Scientist: The target is an Asn/Gln amidotransferase domain-containing protein from the Cyanobacteriota/Melainabacteria group.

Target sequence: MRTQIRKKEWSPAREIMPLILGKELGDDLSEKEISKLELFEAGLKNGIKKDDTIEAAVTKIVKLALAAEFGPSLVKAQGAAQMVATITRAIMGDAKLRKQALIIIDRLSNE

Starting minibinder: NEAERAKNSLRYILMREDVSIFANMLEELEKDENAKEEAVEKLANLVEMILEKKEDFGEEYKEKIKILEKTLKELRKLLKKLRKKAKKQ

In silico complex, binder last:
């Protein structure tokens, strides 16, 4: 089954990951980049719940993005919760980022 | 545009907030008897990613960049210590 990532269609992962990486994703992604995005996408669809608060959902998104890009051991490390919380607070406190997060969470919740 | 997206990236979010979180994580990893080599390596990789584009930051971030560079140096030292300890066991 072809994923949205491989179809070059809009997907939550394609929208969120450039935010974290600080650069746009091209049209021709390497297999390594596709694998990271598909792992992140799967985590989003399985992990974000309809009844999550916005803050809880953003926390999960941040954890999933860091784990997909850098590996799960980073987010499991001692002290990582403070790093995740700091990033979460920055997203929630920035009106543009908060609005982007709300849109993505709404789309994920309405499958 | 690309410039505005770069300003909203993880690099700019963390630089606007407080880079001391990386030093705090290093301190916690140094205290942790069960610290994983992989976790130290991945934290170093994250700090390296931020510093790859350090020239994109303005002069107002110069001190924060110095903090990150020091933290990376100490992370690399810790990584070497953990690798050496693993070989002696």
């Amino acid at each position: 089954m072809r994923t949205q990532i491989r179809k070059k269609e809009w997907s939550p992962a394609r929208e969120i990951m450039p935010l974290i990486l600080g650069k746009e994703l091209g049209d021709d992604l390497s297999e390594k980049e596709i694998s990271k995005l598909e792992l992140f996408e799967a985590g989003l669809k399985n992990g974000i719940k309809k009844d999550d608060t916005i803050e809880a959902a953003v926390t999960k998104i941040v954890k999933l993005a860091l784990a997909a890009e850098f590996g799960p051991s980073l987010v499991k490390a001692q002290g990582a919760a403070q790093m995740v919380a700091t990033i979460t607070r920055a997203i929630m406190g920035d009106a543009k980022l908060r609005k982007q997060a709300l849109i993505i969470i709404d789309r994920l919740s309405n499958e | 545009n690309e410039a505005e997206r770069a300003k909203n990236s993880l690099r700019y979010i963390l630089m606007r907030e407080d880079v001391s979180i990386f030093a705090n994580m290093l301190e916690e990893l140094e205290k942790d008897e069960n610290a994983k080599e992989e976790a130290v390596e991945k934290l170093a990789n994250l700090v390296e990613m931020i510093l790859e584009k350090k020239e994109d930051f303005g002069e107002e971030y110069k001190e924060k960049i110095k903090i990150l560079e020091k933290t990376l140096k100490e992370l690399r030292k810790l990584l070497k210590k953990l690798r050496k300890k693993a070989k002696k066991q």

All structures and binding outcomes here are computed, not measured.

What does the binder edit L46F do?

Colleague: It is expected to reduce affinity. Binder L46, in helix 4, lies against target F70 and M83, and with phenylalanine there the binder has no reliable placement. The ring may be too bulky in these surroundings. The starting design remains the running best.

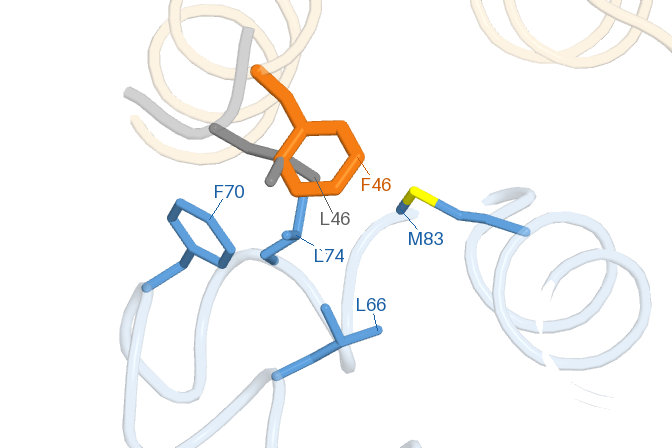
Binder edit L46F, with the old side chain in gray, the new one in orange, and target L66, F70, L74 and M83 in blue. Only one of the repeated predictions is pictured each time, with dashes for its possible hydrogen bonds; some don't hold up in repeat predictions, and the text doesn't count them.

Scientist: What about K42D, in the same helix?

Colleague: That mutant is predicted to bind far more tightly and becomes the running best. Lysine rests against target F70 and L74. Aspartate keeps those contacts, adds target G71 and hydrogen-bonds to the backbone of L74. A short target helix begins there, so its exposed backbone NH groups plausibly suit a small, negative side chain. The gain comes even though binder E17 loses target A90 and binder E38 loses target S73.

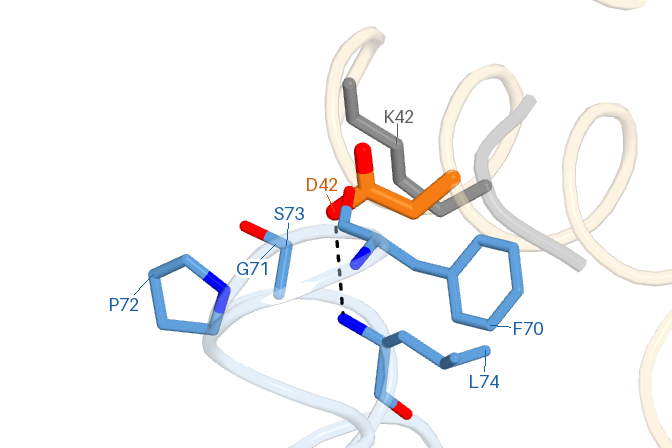
K42D beside target F70 through L74.

Scientist: With D42 carried forward, how does S9P fare?

Colleague: It is predicted to be tolerated, without a gain, so serine stays. In the loop before binder helix 2, serine only grazes target L19 through G22, whereas proline settles against G22. Binder L10 trades target I20 for L21, and binder N8 loses target L97, so the changes may cancel.

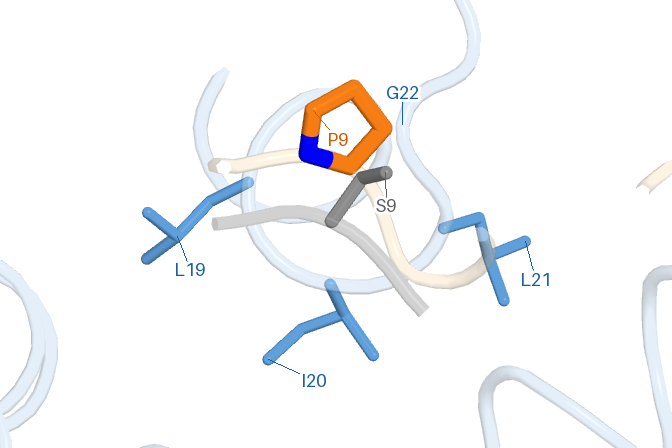
S9P with target L19, I20, L21 and G22.

Scientist: And E17S, in helix 2?

Colleague: Predicted binding is about the same, and the edit is not kept. Glutamate leans on target T86, which the shorter serine hardly reaches. That contact seems to contribute little.

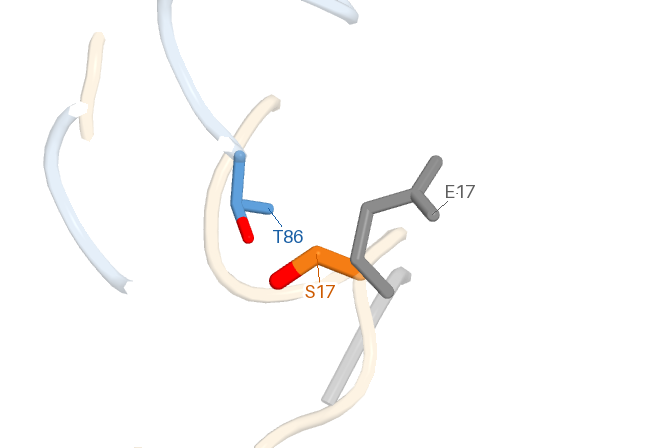
E17S next to target T86.

Scientist: What happens with N24G, L43I and L51I together?

Colleague: The combination is computed to be neutral, so the running best stands. Binder positions 24, in helix 3, and 51, in helix 4, have no lasting target contact before or after. At 43, isoleucine meets target L74 as leucine does, preserving a hydrophobic pairing. Binder D42 adds a hydrogen bond to the backbone of target S73, with no evident net benefit.

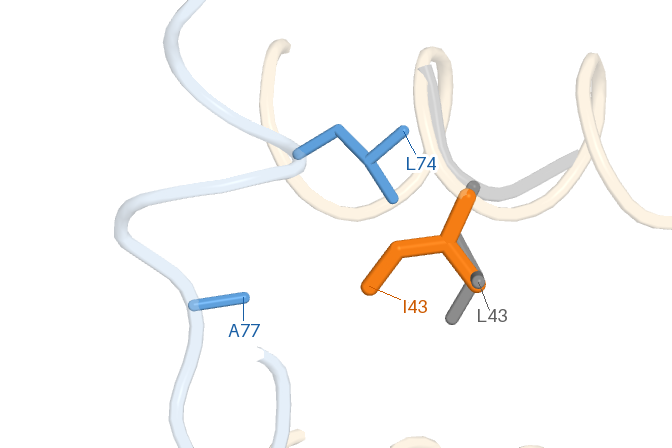
L43I near target L74 and A77.

Scientist: What about L43A alone?

Colleague: By the model, that mutant is far less likely to bind, and leucine stays. Alanine only brushes target L74, where leucine sits snugly. Since the isoleucine mutant holds up, position 43 probably needs enough hydrophobic bulk to reach that residue, with some freedom of shape.

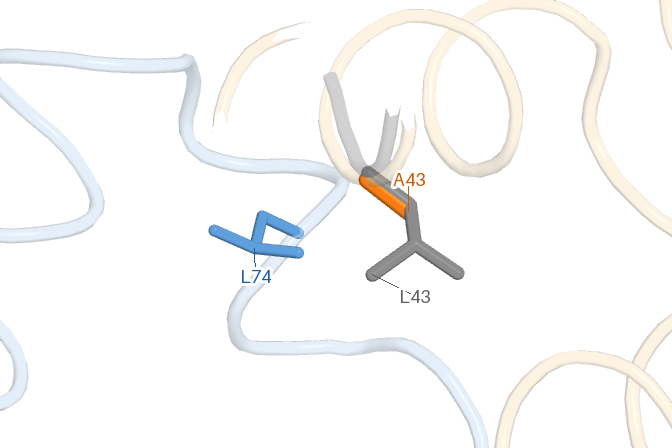
L43A beside target L74.

Scientist: How do I21Y, M25N and D42S do as a set?

Colleague: They are predicted to be severely damaging and are dropped. In the running best, binder helix 3 sets I21 against target Q82, M83 and T86, and M25 against target G79 and A80. The mutant has no dependable bound arrangement. A larger ring at 21, a polar group at 25 or the missing charge at 42 could each be responsible.

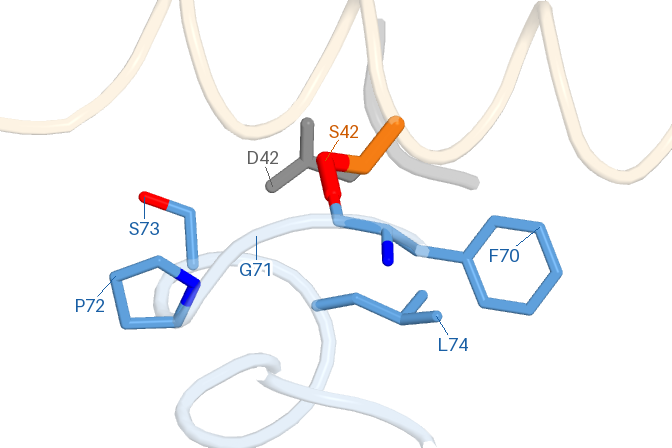
D42S with target F70 through L74.

Scientist: What does E4S do in helix 1?

Colleague: Expected affinity hardly changes, and E4 stays. Glutamate forms a salt bridge with target K96, while serine makes no persistent contact. Salt bridges exposed to water often add little, which may be the case here.

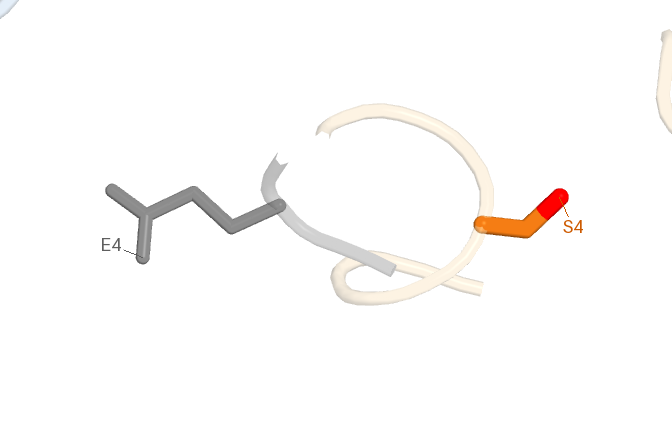
E4S, with the old binder laid onto the new pose and no target residue close enough to draw.

Scientist: And L10F, in helix 2?

Colleague: It is predicted to be tolerated, though no better, so it is not adopted. Leucine contacts target I20 and I87, and its backbone hydrogen-bonds to that of I20. Phenylalanine lacks the bond but also reaches target V62 and L66, and binder L14 picks up target T86. The hydrophobic pocket appears to have room for a ring, with the added contact perhaps offsetting the lost bond.

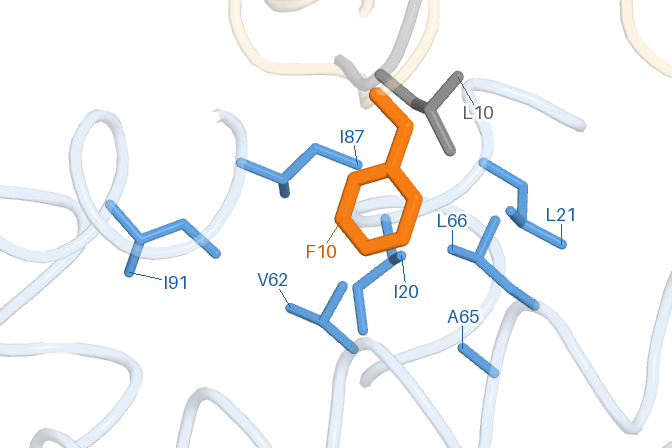
L10F among target I20, V62, L66 and I87.

Scientist: What comes of A6L, R16V and D42F?

Colleague: This mutant is predicted to bind much more weakly and is set aside. Beforehand, binder A6 in helix 1 just skims target G22, and R16 in helix 2 has no stable partner. Afterward, the binder's position is uncertain. Phenylalanine cannot make the side-chain hydrogen bond of D42, a plausible cause, but the edits are not separated.

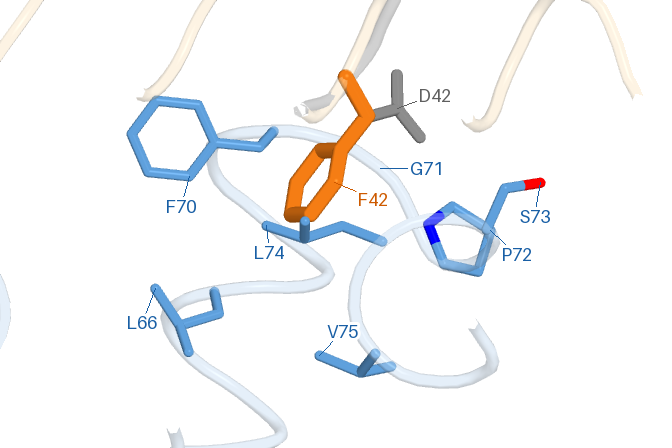
D42F, with the mutant laid onto the earlier design's pose, near target F70, G71, S73 and L74.

Scientist: What about E28N, M49F and K66E?

Colleague: Together they are expected to enhance affinity, and all three join D42 in the running best. In binder helix 4, F49 keeps methionine's contact with target F70 and extends to target L21. Position 28, in helix 3, touches target Q78 either way, while position 66, in helix 5, has no consistent contact. Binder E17 regains target A90, and D42 adds a hydrogen bond to the backbone of target S73. The ring's wider hydrophobic coverage may help, but no single edit can be credited.

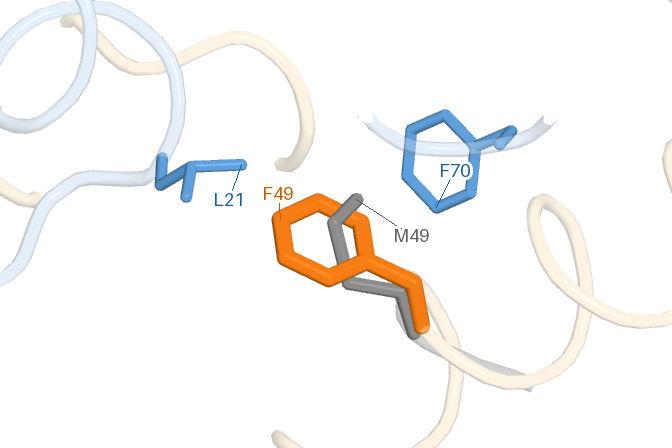
M49F with target L21 and F70.

Scientist: On that background, what does E2S do?

Colleague: It leaves modelled binding essentially unchanged and is not kept. Binder E2, in helix 1, sits near the similarly charged target E24, which serine scarcely contacts. Any repulsion there is apparently mild.

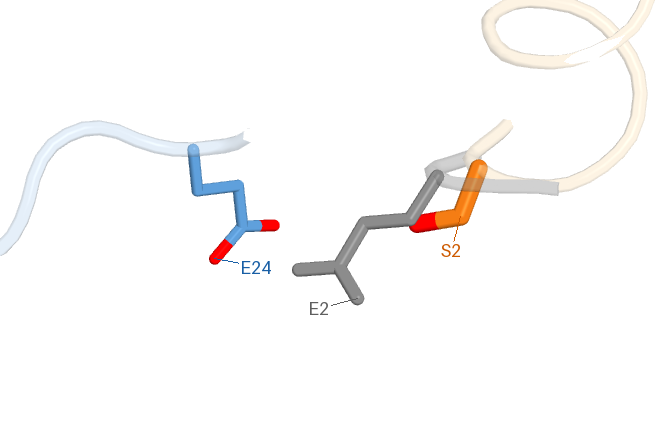
E2S near target E24.

Scientist: And N1S, I21V and L46F together?

Colleague: They are predicted to be tolerated, leaving the running best as it is. Binder position 1 has no regular target contact in either form. V21 keeps target M83 but gives up Q82 and T86, while F46 adds target L66 to leucine's F70, L74 and M83. Elsewhere, binder R5 and D42 come to rest on target K23 and S73 respectively, while binder I13 loses target A90 and binder A39 loses S73.

L46F alone is computed to be unfavorable in the starting design, so context seems to matter. The smaller valine may make room around target M83, or the edits carried forward may steady the complex.

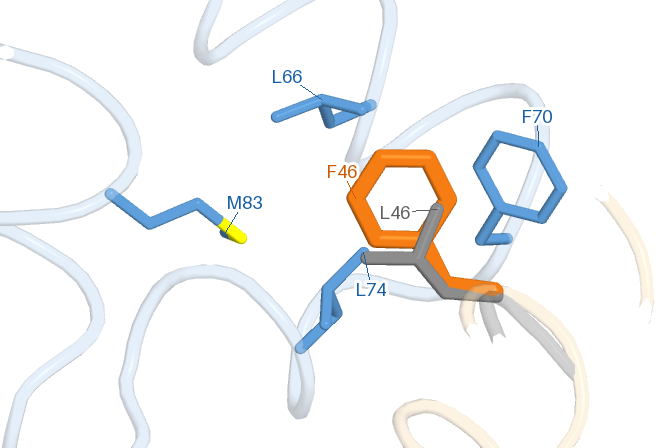
L46F amid target L66, F70, L74 and M83.

Scientist: How does the mutant with L14T, F22Y and M25D fare?

Colleague: It is computed to be strongly unfavorable and is discarded. In the running best, binder L14 in helix 2 touches target I87, F22 in helix 3 touches target M83, and M25 covers target G79 and A80. The mutant cannot be placed with confidence. Each edit brings a polar or charged group to a largely nonpolar surface, a likely cost, though their shares are unknown.

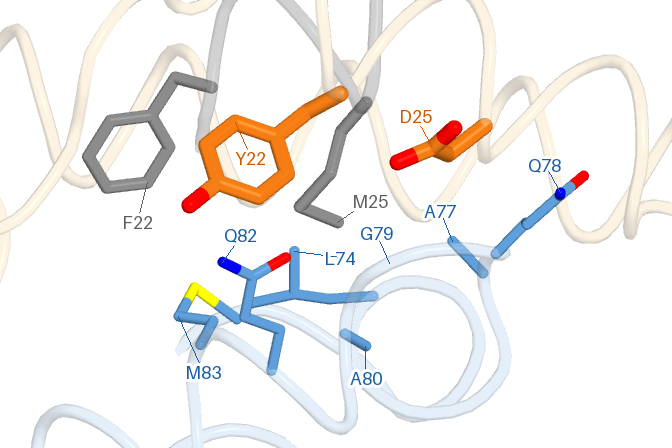
F22Y and M25D, with the mutant laid onto the earlier design's pose, near target G79, A80 and M83.

Scientist: What about D42L by itself?

Colleague: It is expected to reduce affinity sharply, so D42 stays. Aspartate hydrogen-bonds to the backbone of target S73 and L74, and with leucine no convincing complex emerges. Leucine is branched much like aspartate but is nonpolar, suggesting that this site depends on polar chemistry as well as filling space.

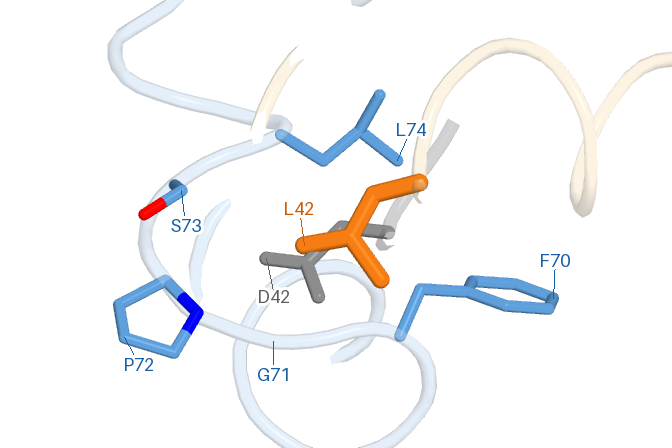
D42L alongside target F70 through L74.

Scientist: And N8W, L10Y and D42Y?

Colleague: That mutant is much less likely to bind, by the model, and is not carried forward. Binder N8, in helix 1, ordinarily meets target L97, and L10 nestles among target I20, L66 and I87. The new contacts cannot be read reliably. Losing aspartate fits the D42L result, but tryptophan's bulk or a buried hydroxyl at 10 could also hurt.

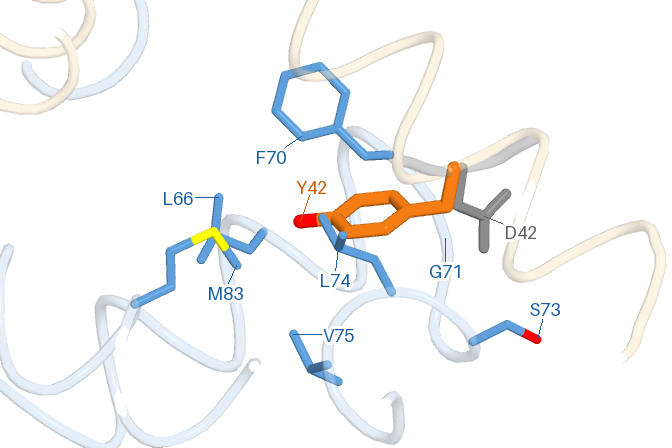
D42Y, with the mutant laid onto the earlier design's pose, near target F70, G71, S73 and L74.

Scientist: What do L10F, D42T and L46T give?

Colleague: They are predicted to be highly damaging, and the running best holds. Binder F10 keeps the backbone bond to target I20 and lies against target L66, F70 and I87. T42 touches target F70, S73 and L74 without aspartate's hydrogen bonds, and T46 no longer reaches target M83. Binder I13 and L14 gain contacts around target T86, while binder E17, I21 and A39 lose some of theirs. Since L10F alone is tolerated on an earlier background, the threonines are the likelier cause.

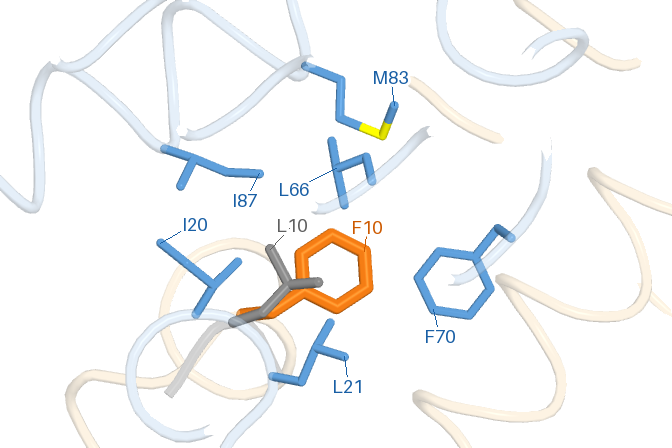
L10F with target I20, L66, F70 and I87.

Scientist: What about S9L, I21V and L46G?

Colleague: The mutant is predicted to bind far more weakly and is dropped. It has no trustworthy bound structure. Binder S9 makes only glancing contact to begin with, and I21V appears in a tolerated combination, so suspicion falls on L46G, without proof. Glycine removes the side chain lying against target F70, L74 and M83, and may loosen binder helix 4.

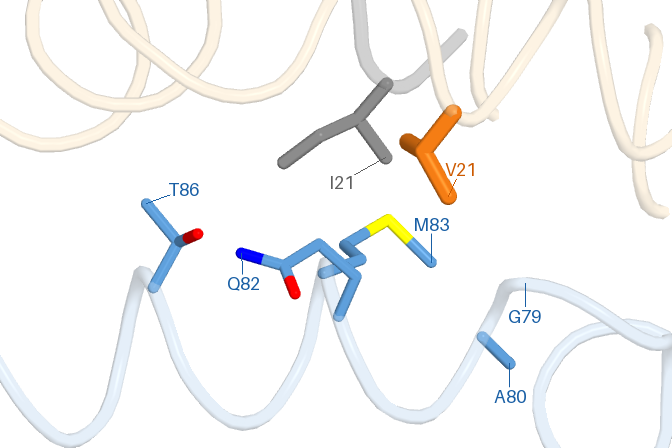
I21V near target Q82, M83 and T86.

Scientist: Which design is best overall?

Colleague: The one carrying K42D, E28N, M49F and K66E, which is predicted to bind far more tightly than the start.

Final sequence: NEAERAKNSLRYILMREDVSIFANMLENLEKDENAKEEAVEDLANLVEFILEKKEDFGEEYKEKIEILEKTLKELRKLLKKLRKKAKKQ

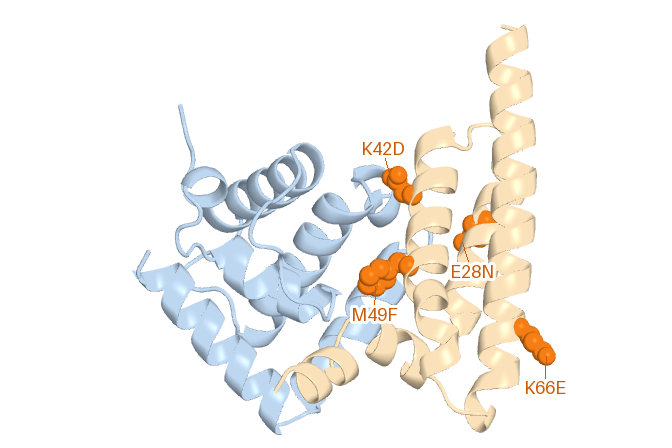
The whole final complex, with the target in pale blue, the binder in pale orange and the side chains that differ from the start as orange spheres.

Scientist: So what does this target want from a binder?

Colleague: The predictions most clearly favor aspartate at binder position 42, hydrogen-bonded to the backbone of target S73 and L74, and leucine or isoleucine at 43, against target L74. Around these, they favor sizeable hydrophobic side chains: leucine or phenylalanine at 10, by target I20, L66 and I87, and leucine at 46, by target F70, L74 and M83, where phenylalanine depends on context. Combined edits also point, less firmly, to phenylalanine at 49, by target L21 and F70, and nonpolar residues at binder 14, 21, 22 and 25, along target G79 to I87.

They argue against replacing D42 or shrinking L43 and, less certainly, against a small residue at 46 or polar groups on the hydrophobic face. The binder's glutamates at 2, 4 and 17 seem to matter little, as each can become serine with about the same predicted binding.